A tryptophan on a helix, flanked by phenylalanine, isoleucine and alanine, marks a greasy patch on our target, 4-diphosphocytidyl-2-C-methyl-D-erythritol kinase from Actinomycetes. The binder facing it is an antibody Fv. Nothing here is measured in a lab: structures and binding outcomes alike are computed.

The target, possibly one domain of the protein: MSEAKNSTPSDRDVLDGTGRHPDEWFAFLDIAGASKWQHPQIVGWFATNADHLSNDWAESLAVRYEAARGMTVSE

The starting heavy and light chains: VH: QVQLVQSGAEVKKPGASVKVSCKASGYTFSNNILNWMRQAPGQGLEWMGWILLFIGDPTYADKFQGRVTFTLDTSISTAYMELSRLRSDDTAVYYCARYDFKSAELTTYWGQGTLVTVSS VL: DVVMTQSPLSLPVTLGQPASISCRSSQSVQNGGGFDFLHWYLQKPGQSPQLLIYLASNRASGVPDRFSGSGSGTDFTLKISRVEAEDVGVYYCMQNFQEPYTFGQGTKLEIK

Modelled complex:
């Protein structure tokens, strides 16, 4: 059985692992112009800019960001 | 380290166009944006728009819509800003700038600026 | 457009003394998550602007801790606890909450 923490990190997990709360990471995405990006670009941005972030965590955070910004109609 | 090196100063007549280049060195284009700003002599900074470096998708400030074009040549890591139908009030230093997002801190890299003078 | 208004526009300061610069936005630059999309830049004489403070209160890379930012919503302040000769230049606040992104008029800091 896979651990839910490893696939779907809590805000605390992200803060402890990256040094930043997910909401701050989302503010960085806003500054970077991610509202115009596709999903793979947002995942790739986390992989480039967030040290020690697993791909599963980057995927989860990207989905959260997109939902929080109303990006449910993406190409 | 990342550097942004812009093309040299230009003198243009009203009605002409200018194309300013911004070459990245030490790092490739990636999941990020490049901003274009200008600063008229003795004045403050004005945002002109931005371009997504990995797809070349521009956004222009409404003031410049229809006169400005942002493009990329990714083979030489170079971005371009072209401003057409120049007027004397387009005289300014033009800057390109991008963000660097590290896990501990945020910073920016700015080009050195390109003076464009529009005079008859 | 969001108008950014700085005061003072000219700021002569004695070396070693504190300095404070105000920036007001014509409307809130805070998003739904409580982040203020307000940033401070310094343009030293003959140089390109450099980021000092992002998201109202965070120091950018390499910025000394004598610089601090505060405020939220529409009212923001940049403070320098002890002004040094290298701090001379023009300070701009800038918002990127709403397009077009806009800068304040600038505050020229000089040593008197």
């Amino acid at each position: 059985m896979s651990e839910a923490k490893n696939s779907t990190p809590s805000d605390r997990d992200v803060l402890d692992g990256t040094g930043r709360h997910p909401d701050e990471w989302f503010a960085f995405l806003d500054i970077a112009g991610a509202s115009k990006w596709q999903h793979p670009q947002i995942v790739g941005w986390f992989a480039t800019n967030a040290d020690h972030l697993s791909n599963d965590w980057a995927e989860s955070l990207a989905v959260r960001y997109e939902a929080a910004r109303g990006m449910t109609v993406s190409e | 380290q990342v550097q942004l090196v812009q093309s040299g100063a230009e003198v243009k007549k009203p009605g002409a166009s200018v194309k300013v280049s911004c070459k990245a060195s030490g790092y490739t284009f990636s999941n990020n944006i490049l901003n274009w700003m200008r600063q008229a002599p003795g004045q403050g900074l004005e945002w002109m728009g931005w371009i997504l470096l990995f797809i070349g998708d521009p956004t222009y400030a409404d003031k410049f819509q229809g006169r400005v074009t942002f493009t990329l040549d990714t083979s030489i890591s170079t971005a371009y800003m072209e401003l057409s139908r120049l007027r004397s009030d387009d005289t300014a230093v033009y800057y390109c700038a991008r963000y660097d997002f590290k896990s501990a801190e945020l910073t920016t890299y700015w080009g050195q600026g390109t003076l464009v003078t529009v005079s008859s | 457009d969001v108008v950014m208004t700085q005061s003072p526009l000219s700021l002569p300061v004695t070396l070693g003394q504190p300095a404070s610069i105000s920036c007001r936005s014509s409307q809130s630059v805070q998003n739904g998550g409580g982040f203020d999309f307000l940033h401070w830049y310094l343009q030293k004489p003959g140089q390109s602007p450099q980021l000092l403070i992002y998201l109202a209160s965070n120091r950018a890379s390499g910025v000394p801790d004598r610089f601090s930012g505060s405020g939220s919503g529409t009212d923001f302040t940049l403070k320098i606890s002890r002004v040094e000769a290298e701090d001379v230049g023009v300070y701009y606040c800038m918002q990127n909450f709403q397009e077009p992104y806009t800068f304040g008029q600038g505050t020229k800091l000089e040593i008197k």

Numbering runs sequentially along each chain, with no antibody scheme. Binder residues are labelled heavy or light, and the rest are the target's. Each design applies swaps chosen by a script to the parent sequence, meaning the best so far.

We begin with heavy W50R + light G32D. The tryptophan rests against K36, while the glycine has no lasting contact. The variant shows better predicted binding and becomes the parent sequence. The contacts don't explain why: arginine puts a positive charge beside positive K36, heavy T59 loses its hydrogen bond to that lysine, and the aspartate finds no partner.

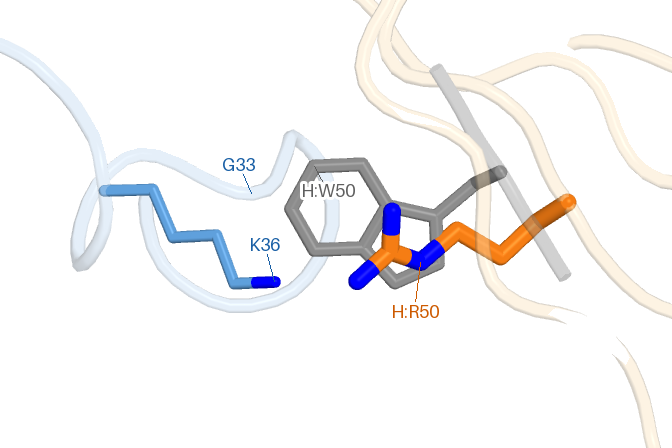
Heavy W50R beside target G33 and K36, with the old side chain gray, the new one orange and target residues blue. In every panel, a dashed line is a polar contact in that particular model; the discussion ignores those that don't recur across predictions.

Next comes heavy N31I + light F35I. The asparagine touches W37 and W45 and hydrogen-bonds to Q41 and W45, and the phenylalanine lies on D23 and E24. Judged against the parent sequence, the modelled hold is firmer, so both swaps stay. Heavy I31 meets W37, Q41, G44 and W45, while light I35 touches only D23. A nonpolar side chain may suit the tryptophans, though either swap could be responsible.

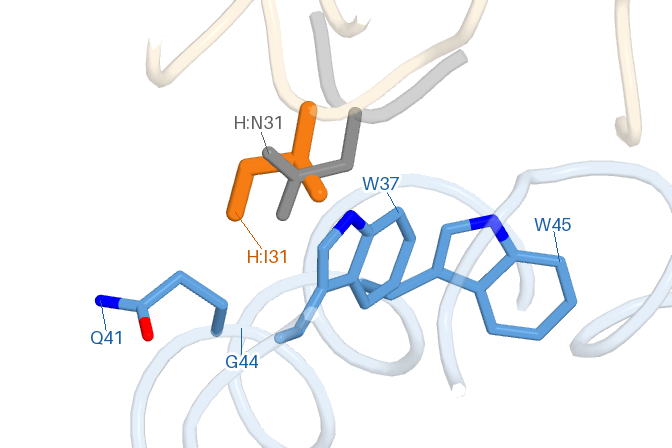
Heavy N31I among target W37, Q41, G44 and W45.

Light I35H replaces the isoleucine resting on D23. The variant is predicted to bind far less strongly and is dropped. Histidine reaches D23 and A27, but the antibody shifts and light L55 leaves A27. A polar ring seems to fit this helix less well than a compact, nonpolar side chain.

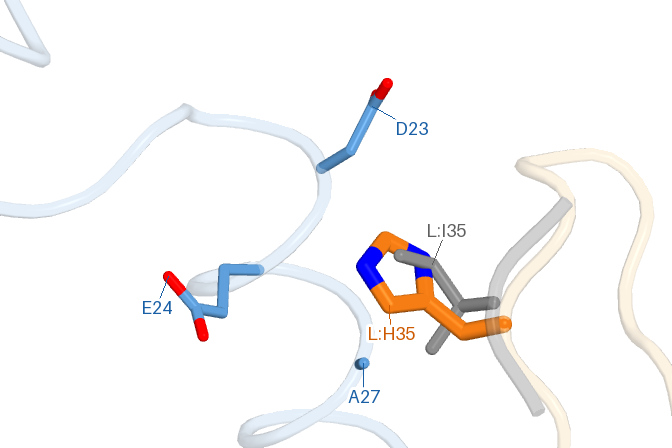
Light I35H beside target D23, E24 and A27.

Heavy F101M changes a ring nestled among the target's F28, I31, A32, W45 and N49. This design shows much poorer predicted binding, and the antibody can no longer be placed reliably. Methionine is greasy too, so the pocket probably also needs the ring's flat, rigid shape.

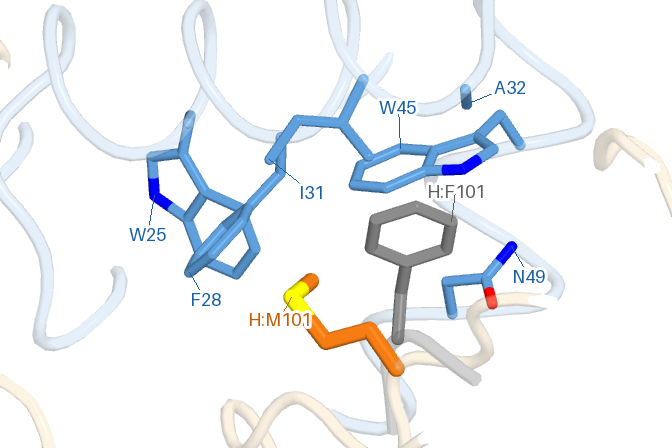
Heavy F101M with target W25, F28, I31, A32, W45 and N49.

In heavy I33L + heavy A104G, the old isoleucine contacts A32 and the alanine grazes R20. The computed hold is firmer than the parent sequence's, and both swaps carry forward. Leucine keeps the A32 contact, while the glycine backbone hydrogen-bonds to R20 and to the backbone of N49. Heavy S103 also gains a bond to D51, and light I35 reaches A27. Glycine plausibly lets the heavy CDR3 loop settle closer, although its effect isn't separated from the leucine's.

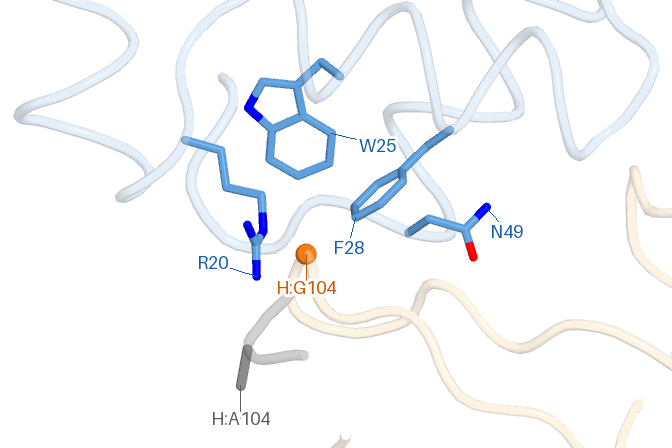
Heavy A104G with target R20, W25, F28 and N49, the old binder overlaid on the new pose.

Light N31H + light I35H alters an asparagine that brushes D30 and R69 and the isoleucine now spanning D23, E24 and A27. The variant is expected to bind far less strongly. No dependable binding geometry emerges. Histidine at light 35 has already hurt alone, making it the likelier cause.

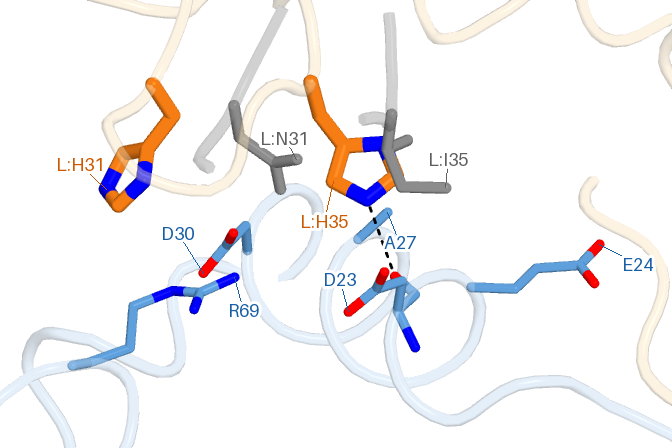
Light N31H + light I35H near target D23, E24, A27, D30 and R69.

Heavy N32D changes a residue in only faint contact with A32 and W37. The variant shows better predicted binding and is the new parent sequence. The aspartate has no steady partner on the target, but the backbone of heavy K102 gains a hydrogen bond to N49. The benefit looks indirect, perhaps through the positioning of the neighbouring loop.

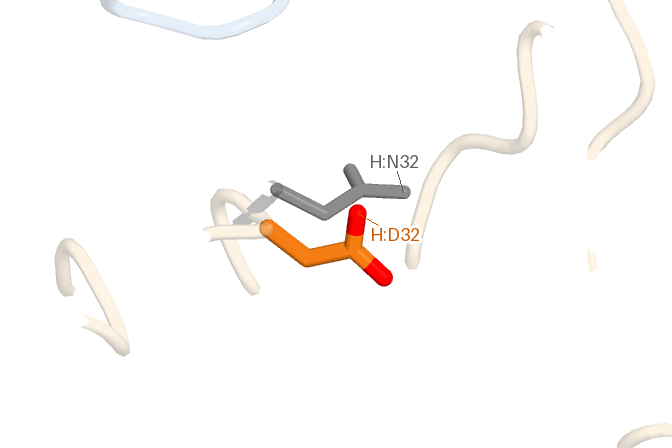
Heavy N32D, with no target residue near enough to draw.

Heavy R50S + heavy F101S replaces the arginine near K36 and the ring in the greasy pocket. Against the parent sequence, the modelled hold is looser, and neither swap stays. Heavy S50 sits clear of the target. Heavy S101 touches F28 and hydrogen-bonds to N49 but gives up the rest of the pocket, which probably explains the loss. Gains elsewhere may cushion it: heavy L33 bonds to the A32 backbone, heavy L52 meets W37, and heavy T59 bonds to K36 again.

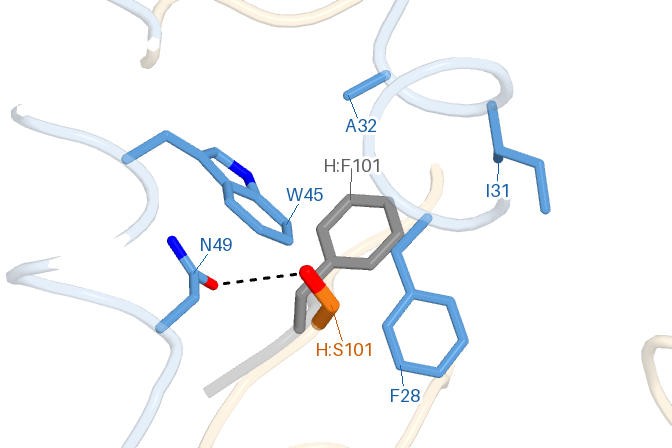
Heavy F101S among target F28, I31, A32, W45 and N49.

With heavy I31N + heavy S103G, the outgoing isoleucine lies against W37 and Q41, and the serine bonds to D51 and to the backbone of N49. This design is predicted to bind less strongly. Asparagine keeps W37 and bonds to the Q41 backbone, but glycine only skims N49, and light Y54 loses its bond to R20. The missing hydrogen bonds are a likely cause, though both swaps may contribute.

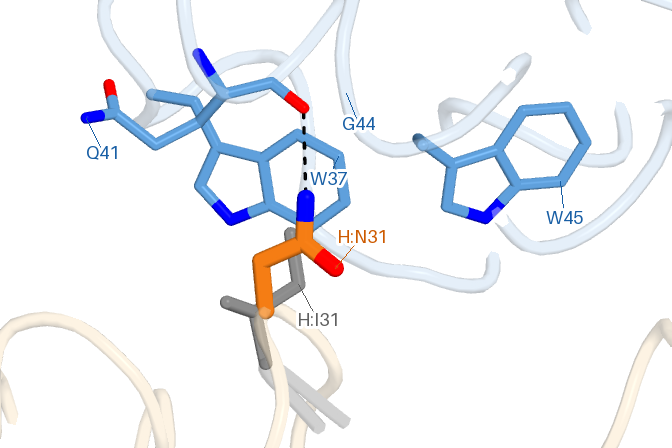
Heavy I31N with target W37, Q41, G44 and W45.

Heavy S103G alone removes that same serine, the partner of N49 and D51. The variant shows poorer computed binding. The backbone bond to N49 survives, while the D51 bond and the one from light Y54 to R20 disappear. This suggests that the serine's hydroxyl matters, as a hydrogen-bond donor well matched to a carboxylate.

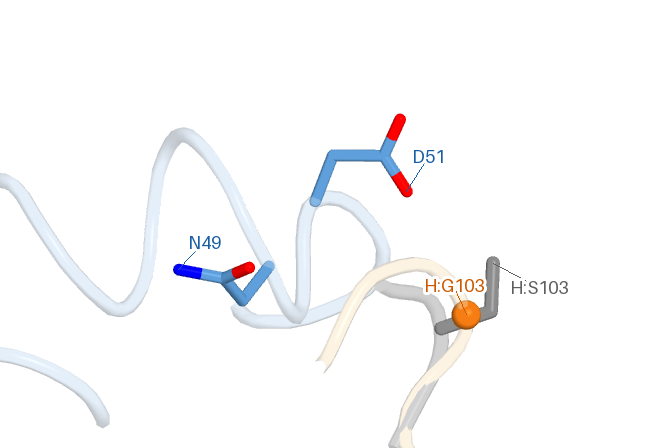
Heavy S103G beside target N49 and D51.

Heavy S103G + light N31D pairs that serine swap with a change to the asparagine at the fringe of D30 and R69. The predicted hold is far looser than the parent sequence's. Glycine now has no stable contact, and the aspartate only grazes R69. A negative charge near D30 may compound the loss of the serine.

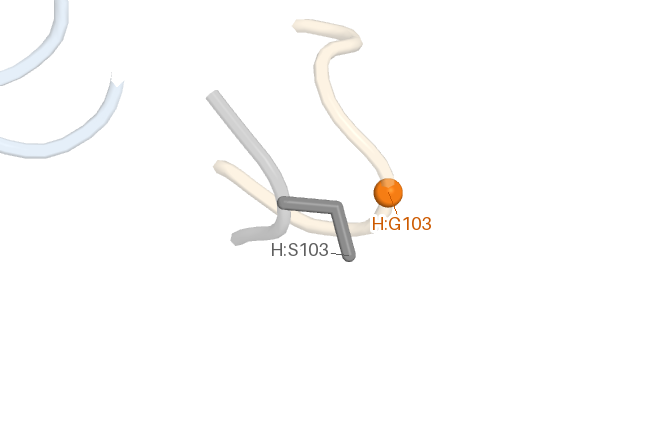
Heavy S103G, the old binder overlaid on the new pose, with no target residue near enough to draw.

Heavy F101L + heavy K102N changes the pocket ring and the lysine whose backbone bonds to N49. The variant is expected to bind much less strongly, and its position on the target is uncertain. The lysine swap may play a part, but leucine joins methionine and serine in suggesting that the ring is hard to replace.

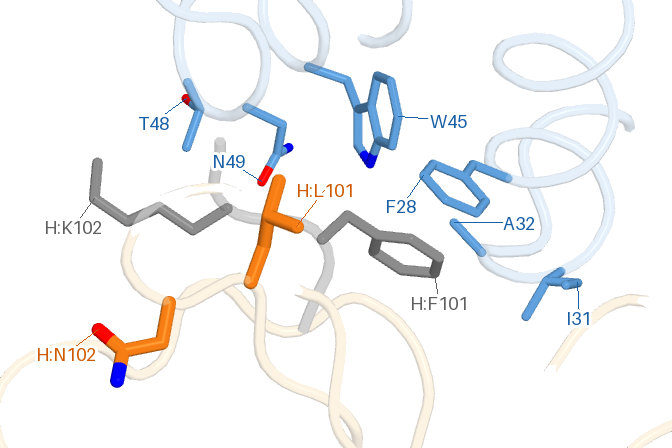
Heavy F101L + heavy K102N overlaid on the earlier pose, with target F28, I31, A32, W45, T48 and N49.

In light G33H + light H39V, the glycine just reaches D23 and the histidine just reaches the target's I31. Predicted binding is essentially unchanged, so the parent sequence stands. The new histidine leans on D23, and the valine makes no lasting contact. Light N58 gains a bond to R20 while light I35 loses A27, so gains and losses may cancel.

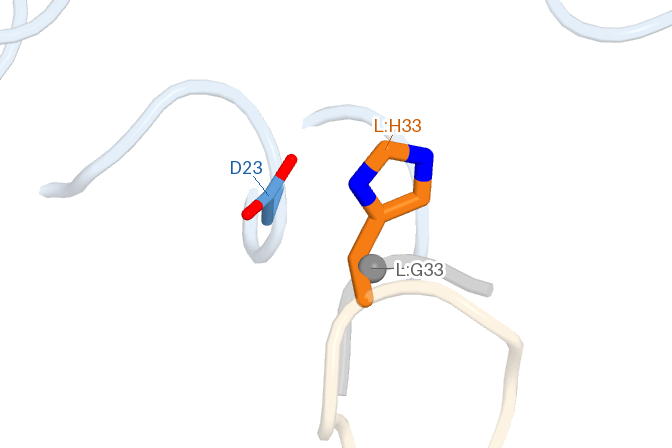
Light G33H beside target D23.

Heavy G104D + light N96Q replaces the glycine bonded to R20 and N49 and an asparagine that brushes the target's I31. Compared with the parent sequence, the modelled hold is much looser. Glutamine settles against that isoleucine, and aspartate keeps the backbone bond to R20. However, heavy 102 and 104 both lose N49, heavy S103 loses D51, and light I35 leaves D23. A side chain at heavy 104 probably crowds the loop, even when its charge complements R20.

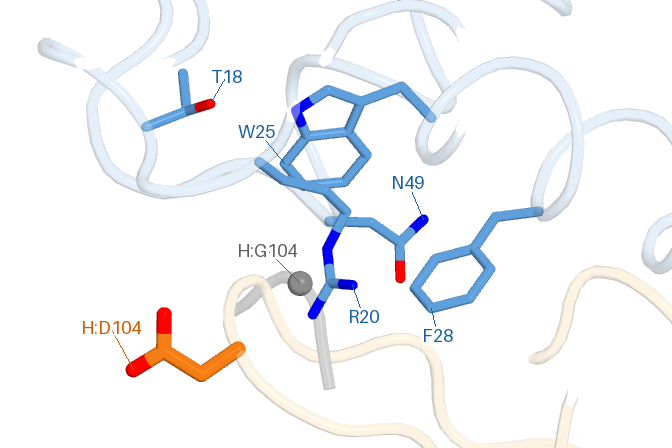
Heavy G104D with target T18, R20, W25, F28 and N49.

Light I35G + light N58I changes the isoleucine along D23, E24 and A27 and an asparagine at the edge of R20. This design is predicted to bind far less strongly, with no trustworthy placement. Stripping the side chain from light 35 may remove support against the helix, though the other swap can't be cleared.

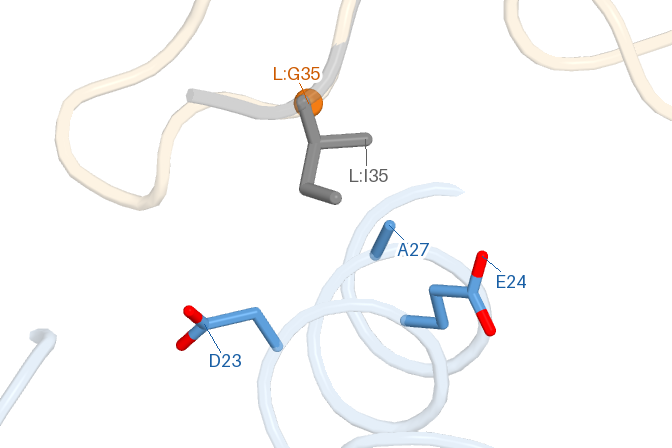
Light I35G overlaid on the earlier pose, with target D23, E24 and A27.

Light I35E + light Y54F swaps the same isoleucine and a framework tyrosine that touches F28 and hydrogen-bonds to R20. The variant shows much poorer predicted binding, and no reliable complex is found. Glutamate would likely be repelled by D23 and E24, and phenylalanine has no hydroxyl to offer R20.

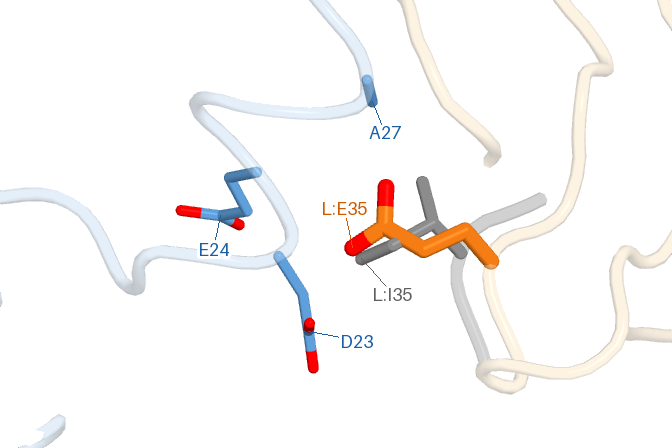
Light I35E overlaid on the earlier pose, beside target D23, E24 and A27.

Heavy I31N + light I35F restores two starting residues, replacing the heavy isoleucine on W37 and Q41 and the light one on D23, E24 and A27. Judged against the parent sequence, the computed hold is far looser. Phenylalanine keeps the same neighbours and light L55 gains the target's I31, but asparagine loses touch with the target. Heavy K102 and heavy S103 also lose their bonds to N49, and the serine loses D51. One or both isoleucines may help seat the antibody so that these bonds can form.

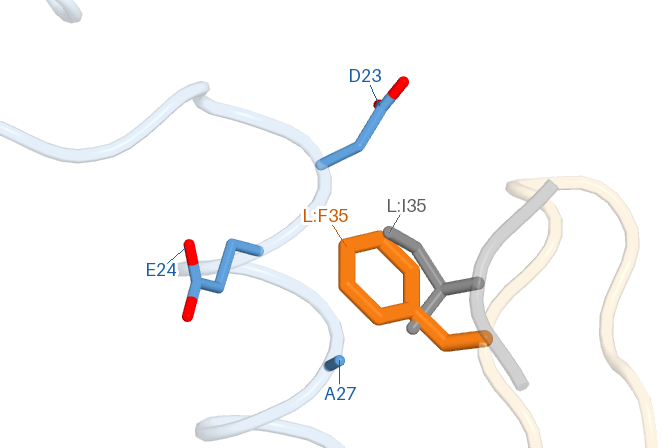
Light I35F beside target D23, E24 and A27.

The best design is therefore the one completed by heavy N32D, and it is predicted to bind far better than the start, with a confidently modelled interface. It carries heavy N31I + N32D + I33L + W50R + A104G and light G32D + F35I.

Its sequence: VH: QVQLVQSGAEVKKPGASVKVSCKASGYTFSIDLLNWMRQAPGQGLEWMGRILLFIGDPTYADKFQGRVTFTLDTSISTAYMELSRLRSDDTAVYYCARYDFKSGELTTYWGQGTLVTVSS VL: DVVMTQSPLSLPVTLGQPASISCRSSQSVQNDGGIDFLHWYLQKPGQSPQLLIYLASNRASGVPDRFSGSGSGTDFTLKISRVEAEDVGVYYCMQNFQEPYTFGQGTKLEIK

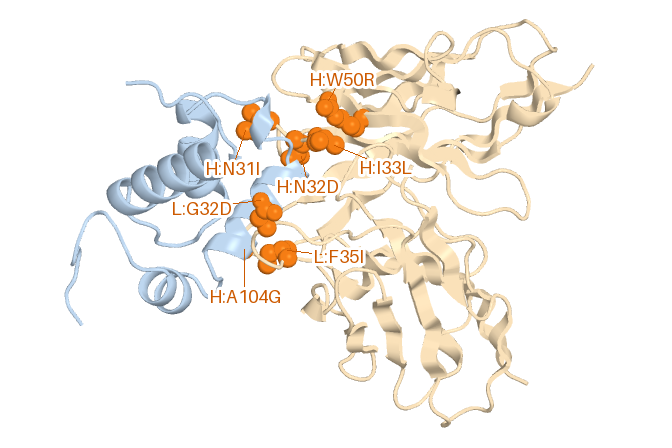
The whole final complex, with the target pale blue, the binder pale orange and side chains that differ from the start as orange spheres.

The predictions favor an interface built around heavy CDR3. Phenylalanine at heavy 101 fills the pocket formed by the target's F28, I31, A32, W45 and N49, supported by heavy Y99 and heavy L106. Beside it, the backbone of heavy 102 to 104 bonds to N49, with serine at heavy 103 reaching D51 and glycine at heavy 104 apparently leaving room for a close fit.

Around that core, they favor isoleucines at heavy 31 and light 35, facing W37 and the helix from D23 to A27, with light Y54 bridging R20 and F28. Aspartate at heavy 32 seems to help indirectly. Heavy L33, heavy R50 and light D32 arrive only in pairs of swaps, so their individual worth is unknown. The changes to avoid, by these predictions, are losing the ring at heavy 101, losing the hydroxyl at heavy 103 and putting histidine at light 35. Paired swaps also argue against aspartate at heavy 104 and against glycine or glutamate at light 35.